Mutations in a minibinder against an FMN-binding protein

The target is a pyridoxamine 5'-phosphate oxidase-related FMN-binding protein from Actinomycetota.

Target sequence: MLTVDAHELARTALDLLRRNPYGFLTTVAGGVPHTRLVQHLAVEDDATVWIGTSPRSRKAAEVADNAQVCFAVEDRAAFAYVAVQATSSLVHAEEERVARWREGLEAFFPDGPRGDDFVLLRLAPVRLELMSFVHGVHPDPYGLLPAVLGRSDDGWAVLPARRE

Starting binder sequence: EEDALEIFVRLKKEAKENDPELFDDIKKLIKALRKGPSKAVKVLKKMPSEKKEELAFIIIFMSSLLFD

Structure prediction before any mutation:
């Protein structure tokens, strides 16, 4: 029925990420996953996700020690979700922090985007897993397993669903 | 539609214009959050339930933003 097209699946994942600013970020410390609700500040066309935080936060410390993260959003109206497996990094560069600053953050970071108490997490996506019934991604052709995109030289490649 | 920052900005502006007691409580909450979550809980316990529910979602994001 639907021809599997990595570009179309990537656009679906990107749309879900952009329409749903709230998600769960999982960081790993000593082999233990820690999850919290976050609001992303920006999502780039390649699904890079930007999150603002304090450099003193638990997530910032954990990312500095282990870059492997997962960020997931849910969209009830679309009966959909996206999980982004990413390599994360802390970004202090003033240009980046200014570019992603949002109104309201000054209440919590009173020295502004250039202050010592505000940093960005950059989530560089490696793998996208998604389900979406409203976008026609499920049940065909993936059945009840998520569609999987892996990072490739030219963008995204569709990977086979896990066999179990 | 509105994300947590948009909701926060709108609620703060509306409180400043129409509900000075709530506006003062919001300011106290932000100040308490900068010091730690236990002080923020004390401020939240004194708010009317309706306002607390609107702010509780924002507090979850702010706790994550600052501490977690």
């Amino acid at each position: 029925m639907l021809t599997v097209d990595a570009h179309e699946l990537a656009r679906t994942a990107l749309d879900l990420l952009r329409r749903n600013p709230y998600g769960f970020l999982t960081t790993v410390a000593g082999g233990v996953p820690h999850t919290r609700l976050v609001q992303h500040l920006a999502v780039e066309d390649d699904a890079t996700v930007w999150i603002g935080t304090s450099p003193r936060s638990r997530k910032a410390a954990e990312v500095a020690d282990n870059a492997q993260v997962c960020f997931a959003v849910e969209d009830r109206a679309a009966f959909a979700y996206v999980a982004v497996q990413a390599t994360s990094s802390l970004v202090h560069a003033e240009e980046e922090r200014v570019a992603r600053w949002r109104e309201g953050l000054e209440a919590f970071f009173p020295d502004g985007p250039r202050g010592d108490d505000f940093v960005l997490l950059r989530l560089a996506p490696v793998r996208l897993e998604l389900m979406s019934f409203v976008h026609g991604v499920h049940p065909d052709p993936y059945g009840l397993l998520p569609a999987v995109l892996g990072r490739s030289d030219d963008g995204w490649a569709v990977l086979p669903a896990r066999r179990e | 539609e509105e994300d947590a920052l948009e909701i926060f900005v709108r609620l703060k502006k509306e409180a400043k214009e129409n509900d000075p007691e709530l506006f003062d409580d919001i300011k106290k909450l932000i100040k308490a959050l900068r010091k730690g979550p236990s002080k923020a809980v004390k401020v939240l316990k004194k708010m009317p339930s309706e306002k607390k529910e609107e702010l509780a979602f924002i507090i979850i994001f702010m706790s994550s933003l600052l501490f977690d």

All structures and changes in binding described here are predictions, not measurements.

Trial 1 introduces I30->V in binder helix 2 and L65->M in helix 4, and computed binding goes up. V30 keeps the contacts with target A107 and F108. M65 retains backbone hydrogen bonds to target T53 and S54 and still lies against L105 and F109, but trades F108 for G52. Flexible methionine may fit this site better, although neither mutation is tested alone. The double mutant becomes the current lead.

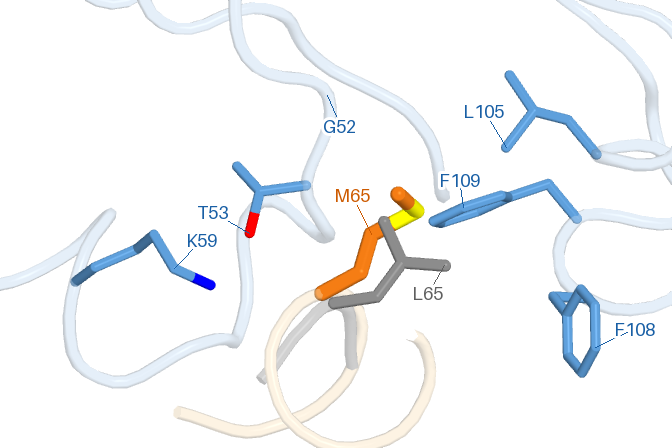
L65->M near target G52, T53, L105, F108 and F109, with the old side chain gray, the new one orange and target residues blue. Throughout, dashed lines are the polar contacts of just the one model drawn; only those that persist from model to model count as bonds in the text.

In trial 2, L33->P in helix 2 greatly underperforms the current lead in silico. Binder L33 rests against target F108, whereas proline makes no lasting contact. The cost probably reflects lost hydrophobic packing, proline's tendency to disrupt helices, or both.

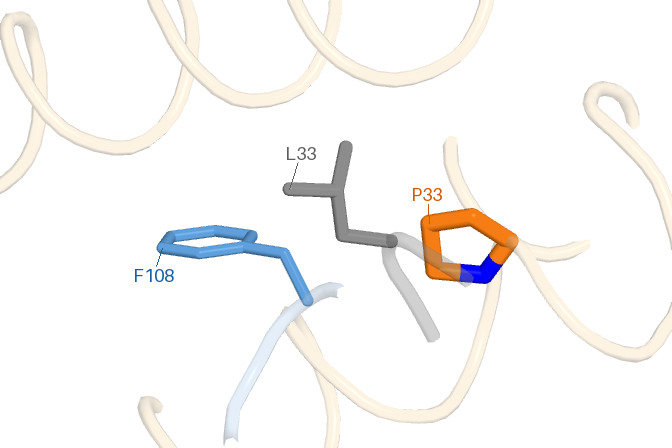
L33->P beside target F108.

Trial 3 makes V9->L in helix 1, and computed binding goes down. Leucine keeps the contact with target E103 and adds G104, while binder M65 loses target G52. The larger side chain may fit this loop less comfortably, but the contacts give no clear explanation.

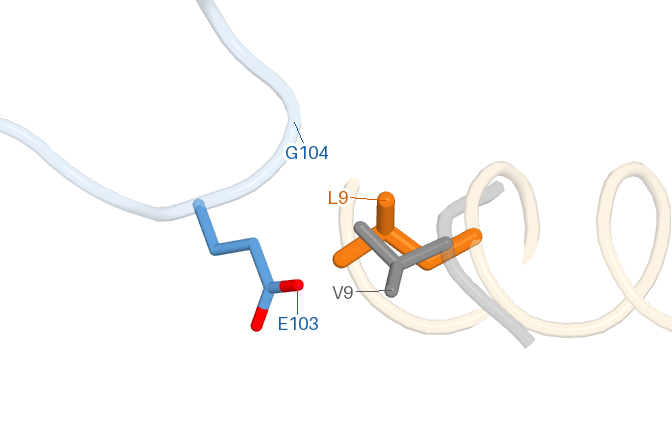
V9->L beside target E103 and G104.

With L5->D and K12->R in helix 1, trial 4 sends computed binding sharply down. Binder L5 nestles against target R102, G104 and L105, and its backbone hydrogen-bonds to Q39. Aspartate keeps only G104, and binder E6 loses its salt bridge to target R102. Position 12 has little contact before or after, so placing a charge at position 5 is the likelier cause.

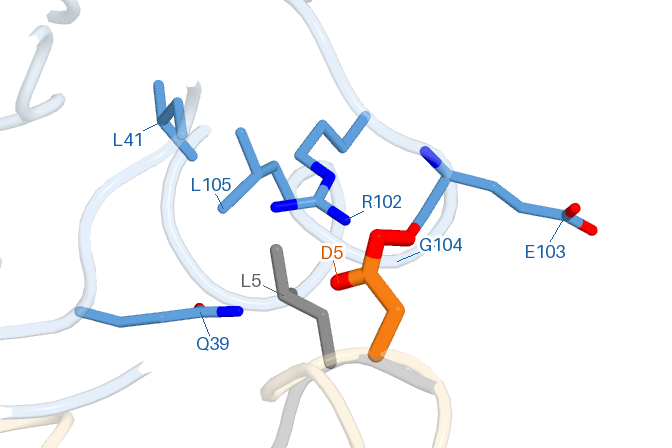
L5->D among target Q39, R102, G104 and L105.

Trial 5 combines D3->I in the N-terminal loop with M62->V in helix 4 and underperforms heavily in silico. Binder D3 hydrogen-bonds to target Q39 and forms a salt bridge with R102; isoleucine can do neither and only grazes target R19. The pose shifts, and binder A4 and L5 lose their original backbone hydrogen bonds. V62 still meets target F108, which suggests that the main loss is the polar anchor at position 3.

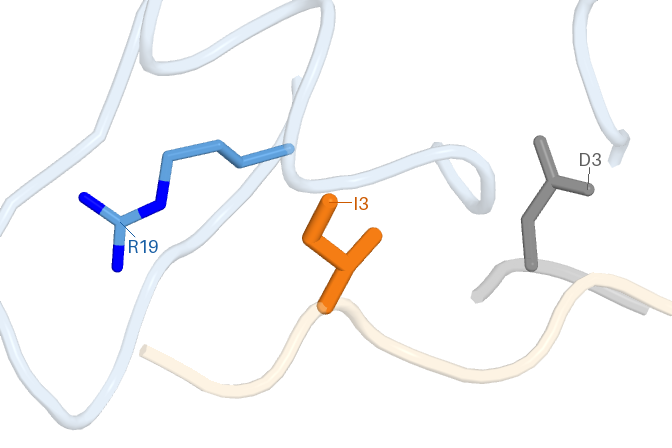
D3->I near target R19, with the old binder overlaid on the new pose.

Trial 6 places S64->Q and F67->Q in helix 4, and computed binding goes down steeply. Both positions keep their backbone bonds, to target K59 and R58 respectively, but the serine's hydrogen bond to the target L37 backbone disappears. Glutamine may be too long to make it, though removing the ring at binder position 67 could also contribute.

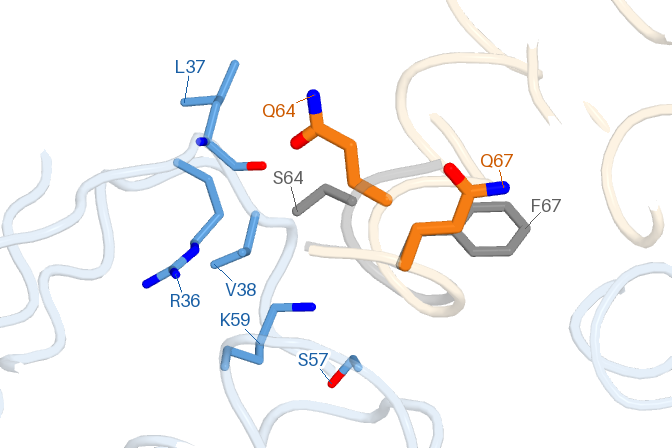
S64->Q and F67->Q near target R36, L37, S57 and K59.

The helix 4 pair F61->Y and M62->E, in trial 7, underperforms by a wide margin in silico. Y61 stays against target Y22 and L37 but loses V38 and Q39. E62 gains a hydrogen bond to target Y22 while remaining beside F108, from which binder F8 and V30 disengage. A carboxylate may be poorly tolerated in this hydrophobic cluster, but its effect cannot be separated from the tyrosine's.

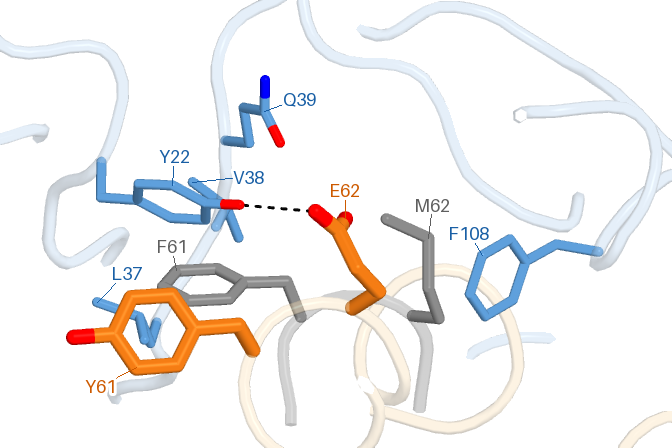
F61->Y and M62->E with target Y22, L37, V38, Q39 and F108.

Trial 8 pairs A4->T with V9->L in helix 1, and computed binding goes down. Threonine adds a side-chain hydrogen bond to target Q39 but gives up alanine's packing and backbone bond with Y22. Binder D3 and L5 also lose their bonds to target Q39. L9 again reaches target G104 and is already unfavorable alone, so the threonine's share is uncertain.

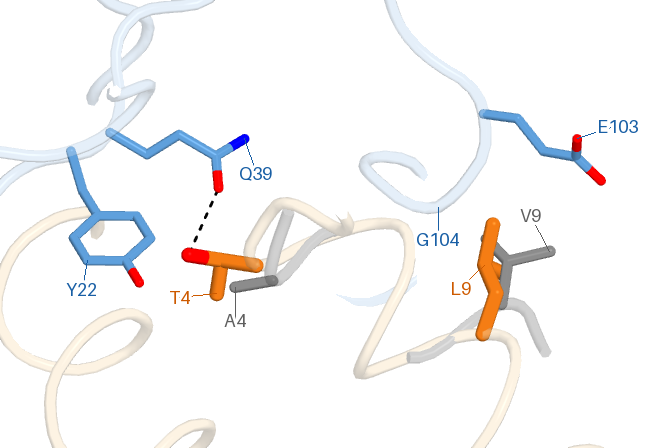
A4->T and V9->L with target Y22, Q39, E103 and G104.

In trial 9, D3->Y takes computed binding far down. Tyrosine lies against target P21, Q39, H40 and R102 and hydrogen-bonds to H40, but the aspartate's bond to Q39 and salt bridge to R102 are gone. The new contacts apparently cannot replace these polar interactions.

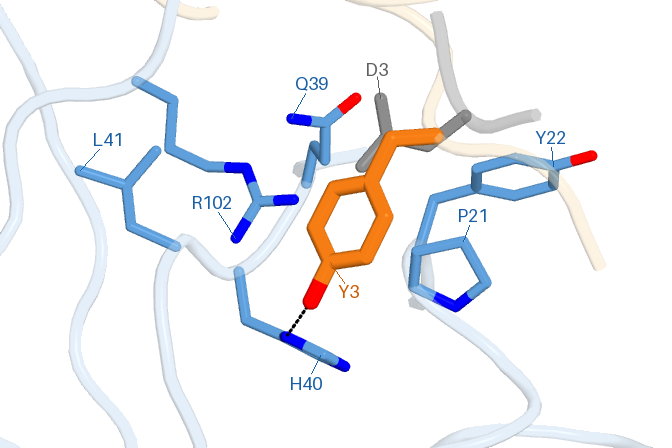
D3->Y among target P21, Q39, H40 and R102.

Trial 10, F8->W in helix 1, underperforms in silico. Tryptophan preserves the contacts with target A107 and F108 and adds a hydrogen bond to the G104 backbone, while binder M65 loses target G52. The local contacts do not explain the decline.

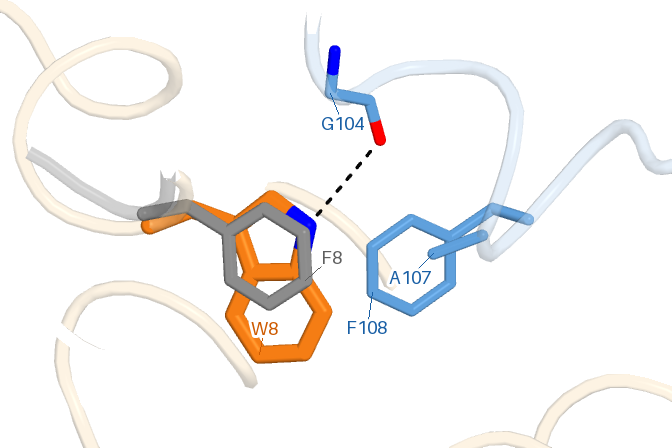
F8->W beside target G104, A107 and F108.

Trial 11 brings I60->E and F67->S into helix 4, and computed binding goes down. Glutamate engages target L37 more than isoleucine does, and S67 keeps the backbone bond to target R58, but binder D3 and F57 lose contact with target Y22. Either a charge beside leucine or the missing aromatic ring could be responsible. The trial 1 design remains the current lead.

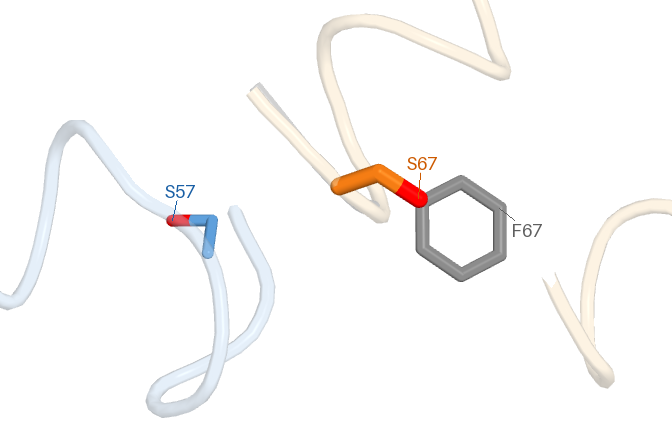
F67->S beside target S57.

In trial 12, F61->V in helix 4 outperforms the current lead in silico. Phenylalanine spans target Y22, L37, V38 and Q39, whereas valine touches only Y22, and binder F57 now reaches target L37. A small nonpolar residue may let the helix settle more easily against these strands, a reading compatible with the tyrosine result in trial 7. The mutation is carried forward into the current lead.

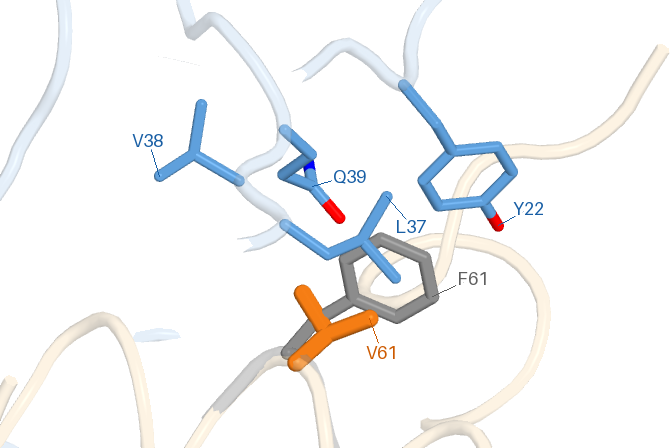
F61->V with target Y22, L37, V38 and Q39.

Trial 13 makes E1->S at the N-terminus and V30->P in helix 2, and computed binding goes down. Serine only brushes target R19 and P21, where glutamate has no stable contact. Proline still meets target A107 and F108, but binder R34 rearranges, moving its hydrogen bond from the backbone of target A107 to that of F108 and pairing with D117. Distortion of helix 2 is a plausible cause.

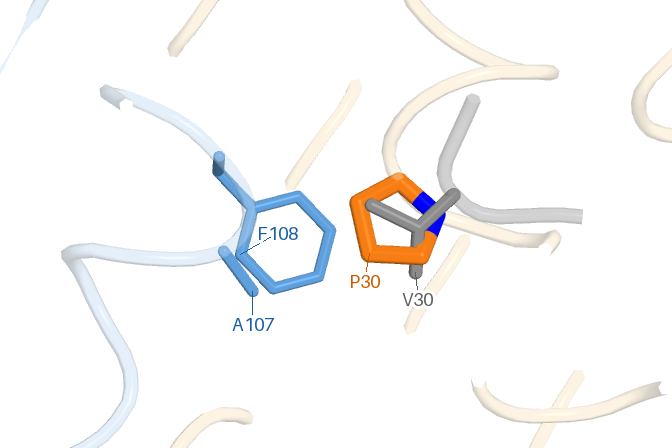
V30->P beside target A107 and F108.

With I59->V and S64->N in helix 4, trial 14 leaves computed binding about the same, and neither is kept. Binder position 59 stays out of the interface. Asparagine preserves the bonds to target K59 and the L37 backbone and adds contact with R36. Set against the glutamine in trial 6, this suggests that position 64 suits a short polar side chain.

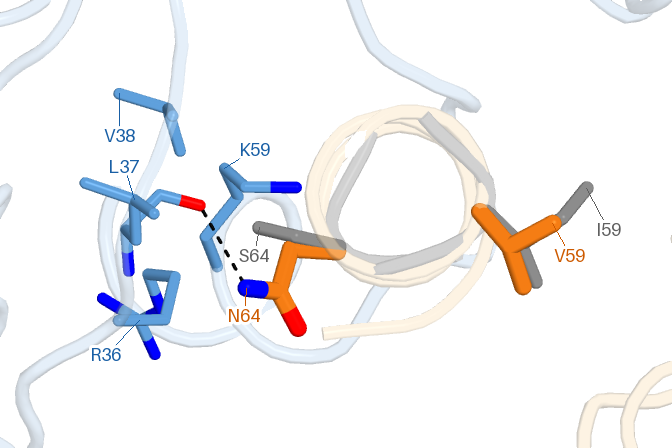
S64->N and I59->V with target R36, L37, V38 and K59.

Trial 15 joins D3->Q to I7->W in helix 1 and strongly underperforms in silico. Glutamine hydrogen-bonds to target Q39 and R102 but, being neutral, forms no salt bridge. Tryptophan loses isoleucine's marginal contact with target Y22. Together with the isoleucine and tyrosine variants at binder position 3, this points to the importance of a negative charge there.

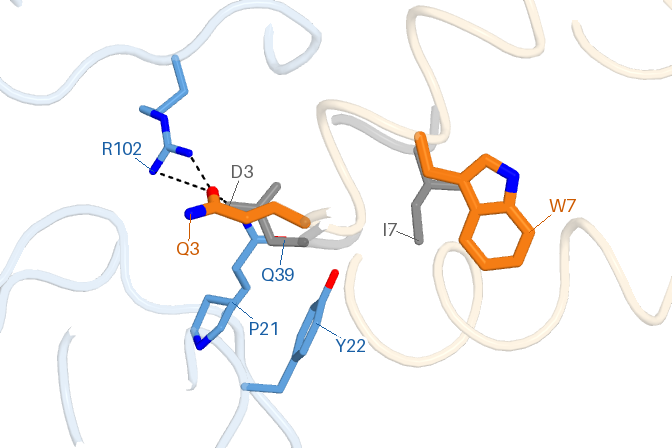
D3->Q and I7->W with target P21, Y22, Q39 and R102.

After F57->H in helix 4, trial 16 shows essentially unchanged computed binding. Histidine stays against target Y22 and hydrogen-bonds to it but loses L37, and binder E6 loses its salt bridge to target R102. The gain and losses may cancel, and the current lead stands.

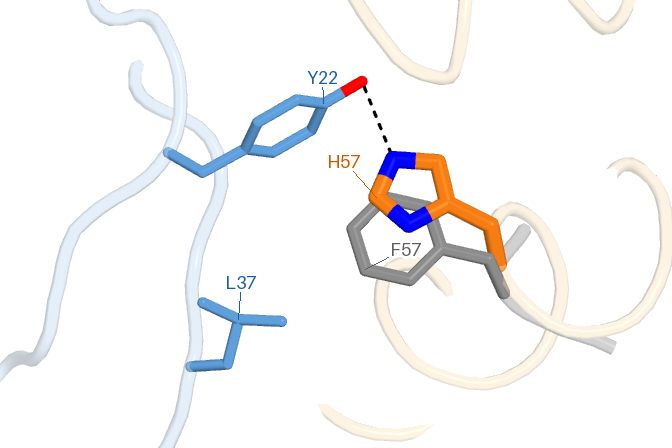
F57->H beside target Y22 and L37.

Trial 17, with I60->Y in helix 4 and D68->N at the C-terminus, roughly matches the current lead in silico and is not adopted. Tyrosine makes fuller contact with target L37. Asparagine gives up salt bridges to target R36 and R58 but keeps backbone bonds to R36 and K59. Either those bridges matter little or the tyrosine compensates.

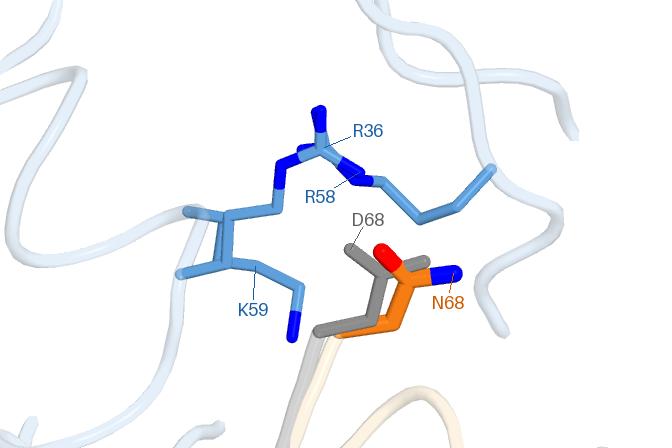
D68->N with target R36, R58 and K59.

The best design overall comes from trial 12 and carries I30->V, F61->V and L65->M. It far outperforms the starting binder in silico, and its interface is predicted with confidence.

Final binder sequence: EEDALEIFVRLKKEAKENDPELFDDIKKLVKALRKGPSKAVKVLKKMPSEKKEELAFIIIVMSSMLFD

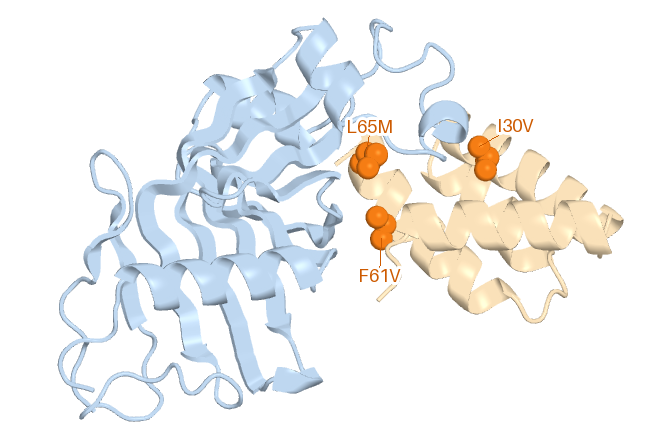
The final complex, with the target pale blue, the binder pale orange and side chains that differ from the start as orange spheres.

The predictions favor a binder anchored by aspartate at position 3, facing target Q39 and R102, with binder A4 and L5 supplying backbone hydrogen bonds and close packing. Around target A107, F108 and F109, they favor a hydrophobic surface, provided here by binder F8, V30, L33, M62 and L66. Along helix 4, they favor a small nonpolar residue at 61 against target Y22, and serine or asparagine at 64 to bond with the target L37 backbone. Methionine at 65, reaching target G52, is favored as a pair with V30. Binder positions 57, 59 and 68 appear more tolerant.

The predictions disfavor removing the charge at binder position 3, putting proline in helix 2 and enlarging positions 8 or 9. On the weaker evidence of paired mutations, they also disfavor acidic residues at 5, 60 or 62 and polar replacements for F67. Added contacts alone are a poor guide to computed binding at this site.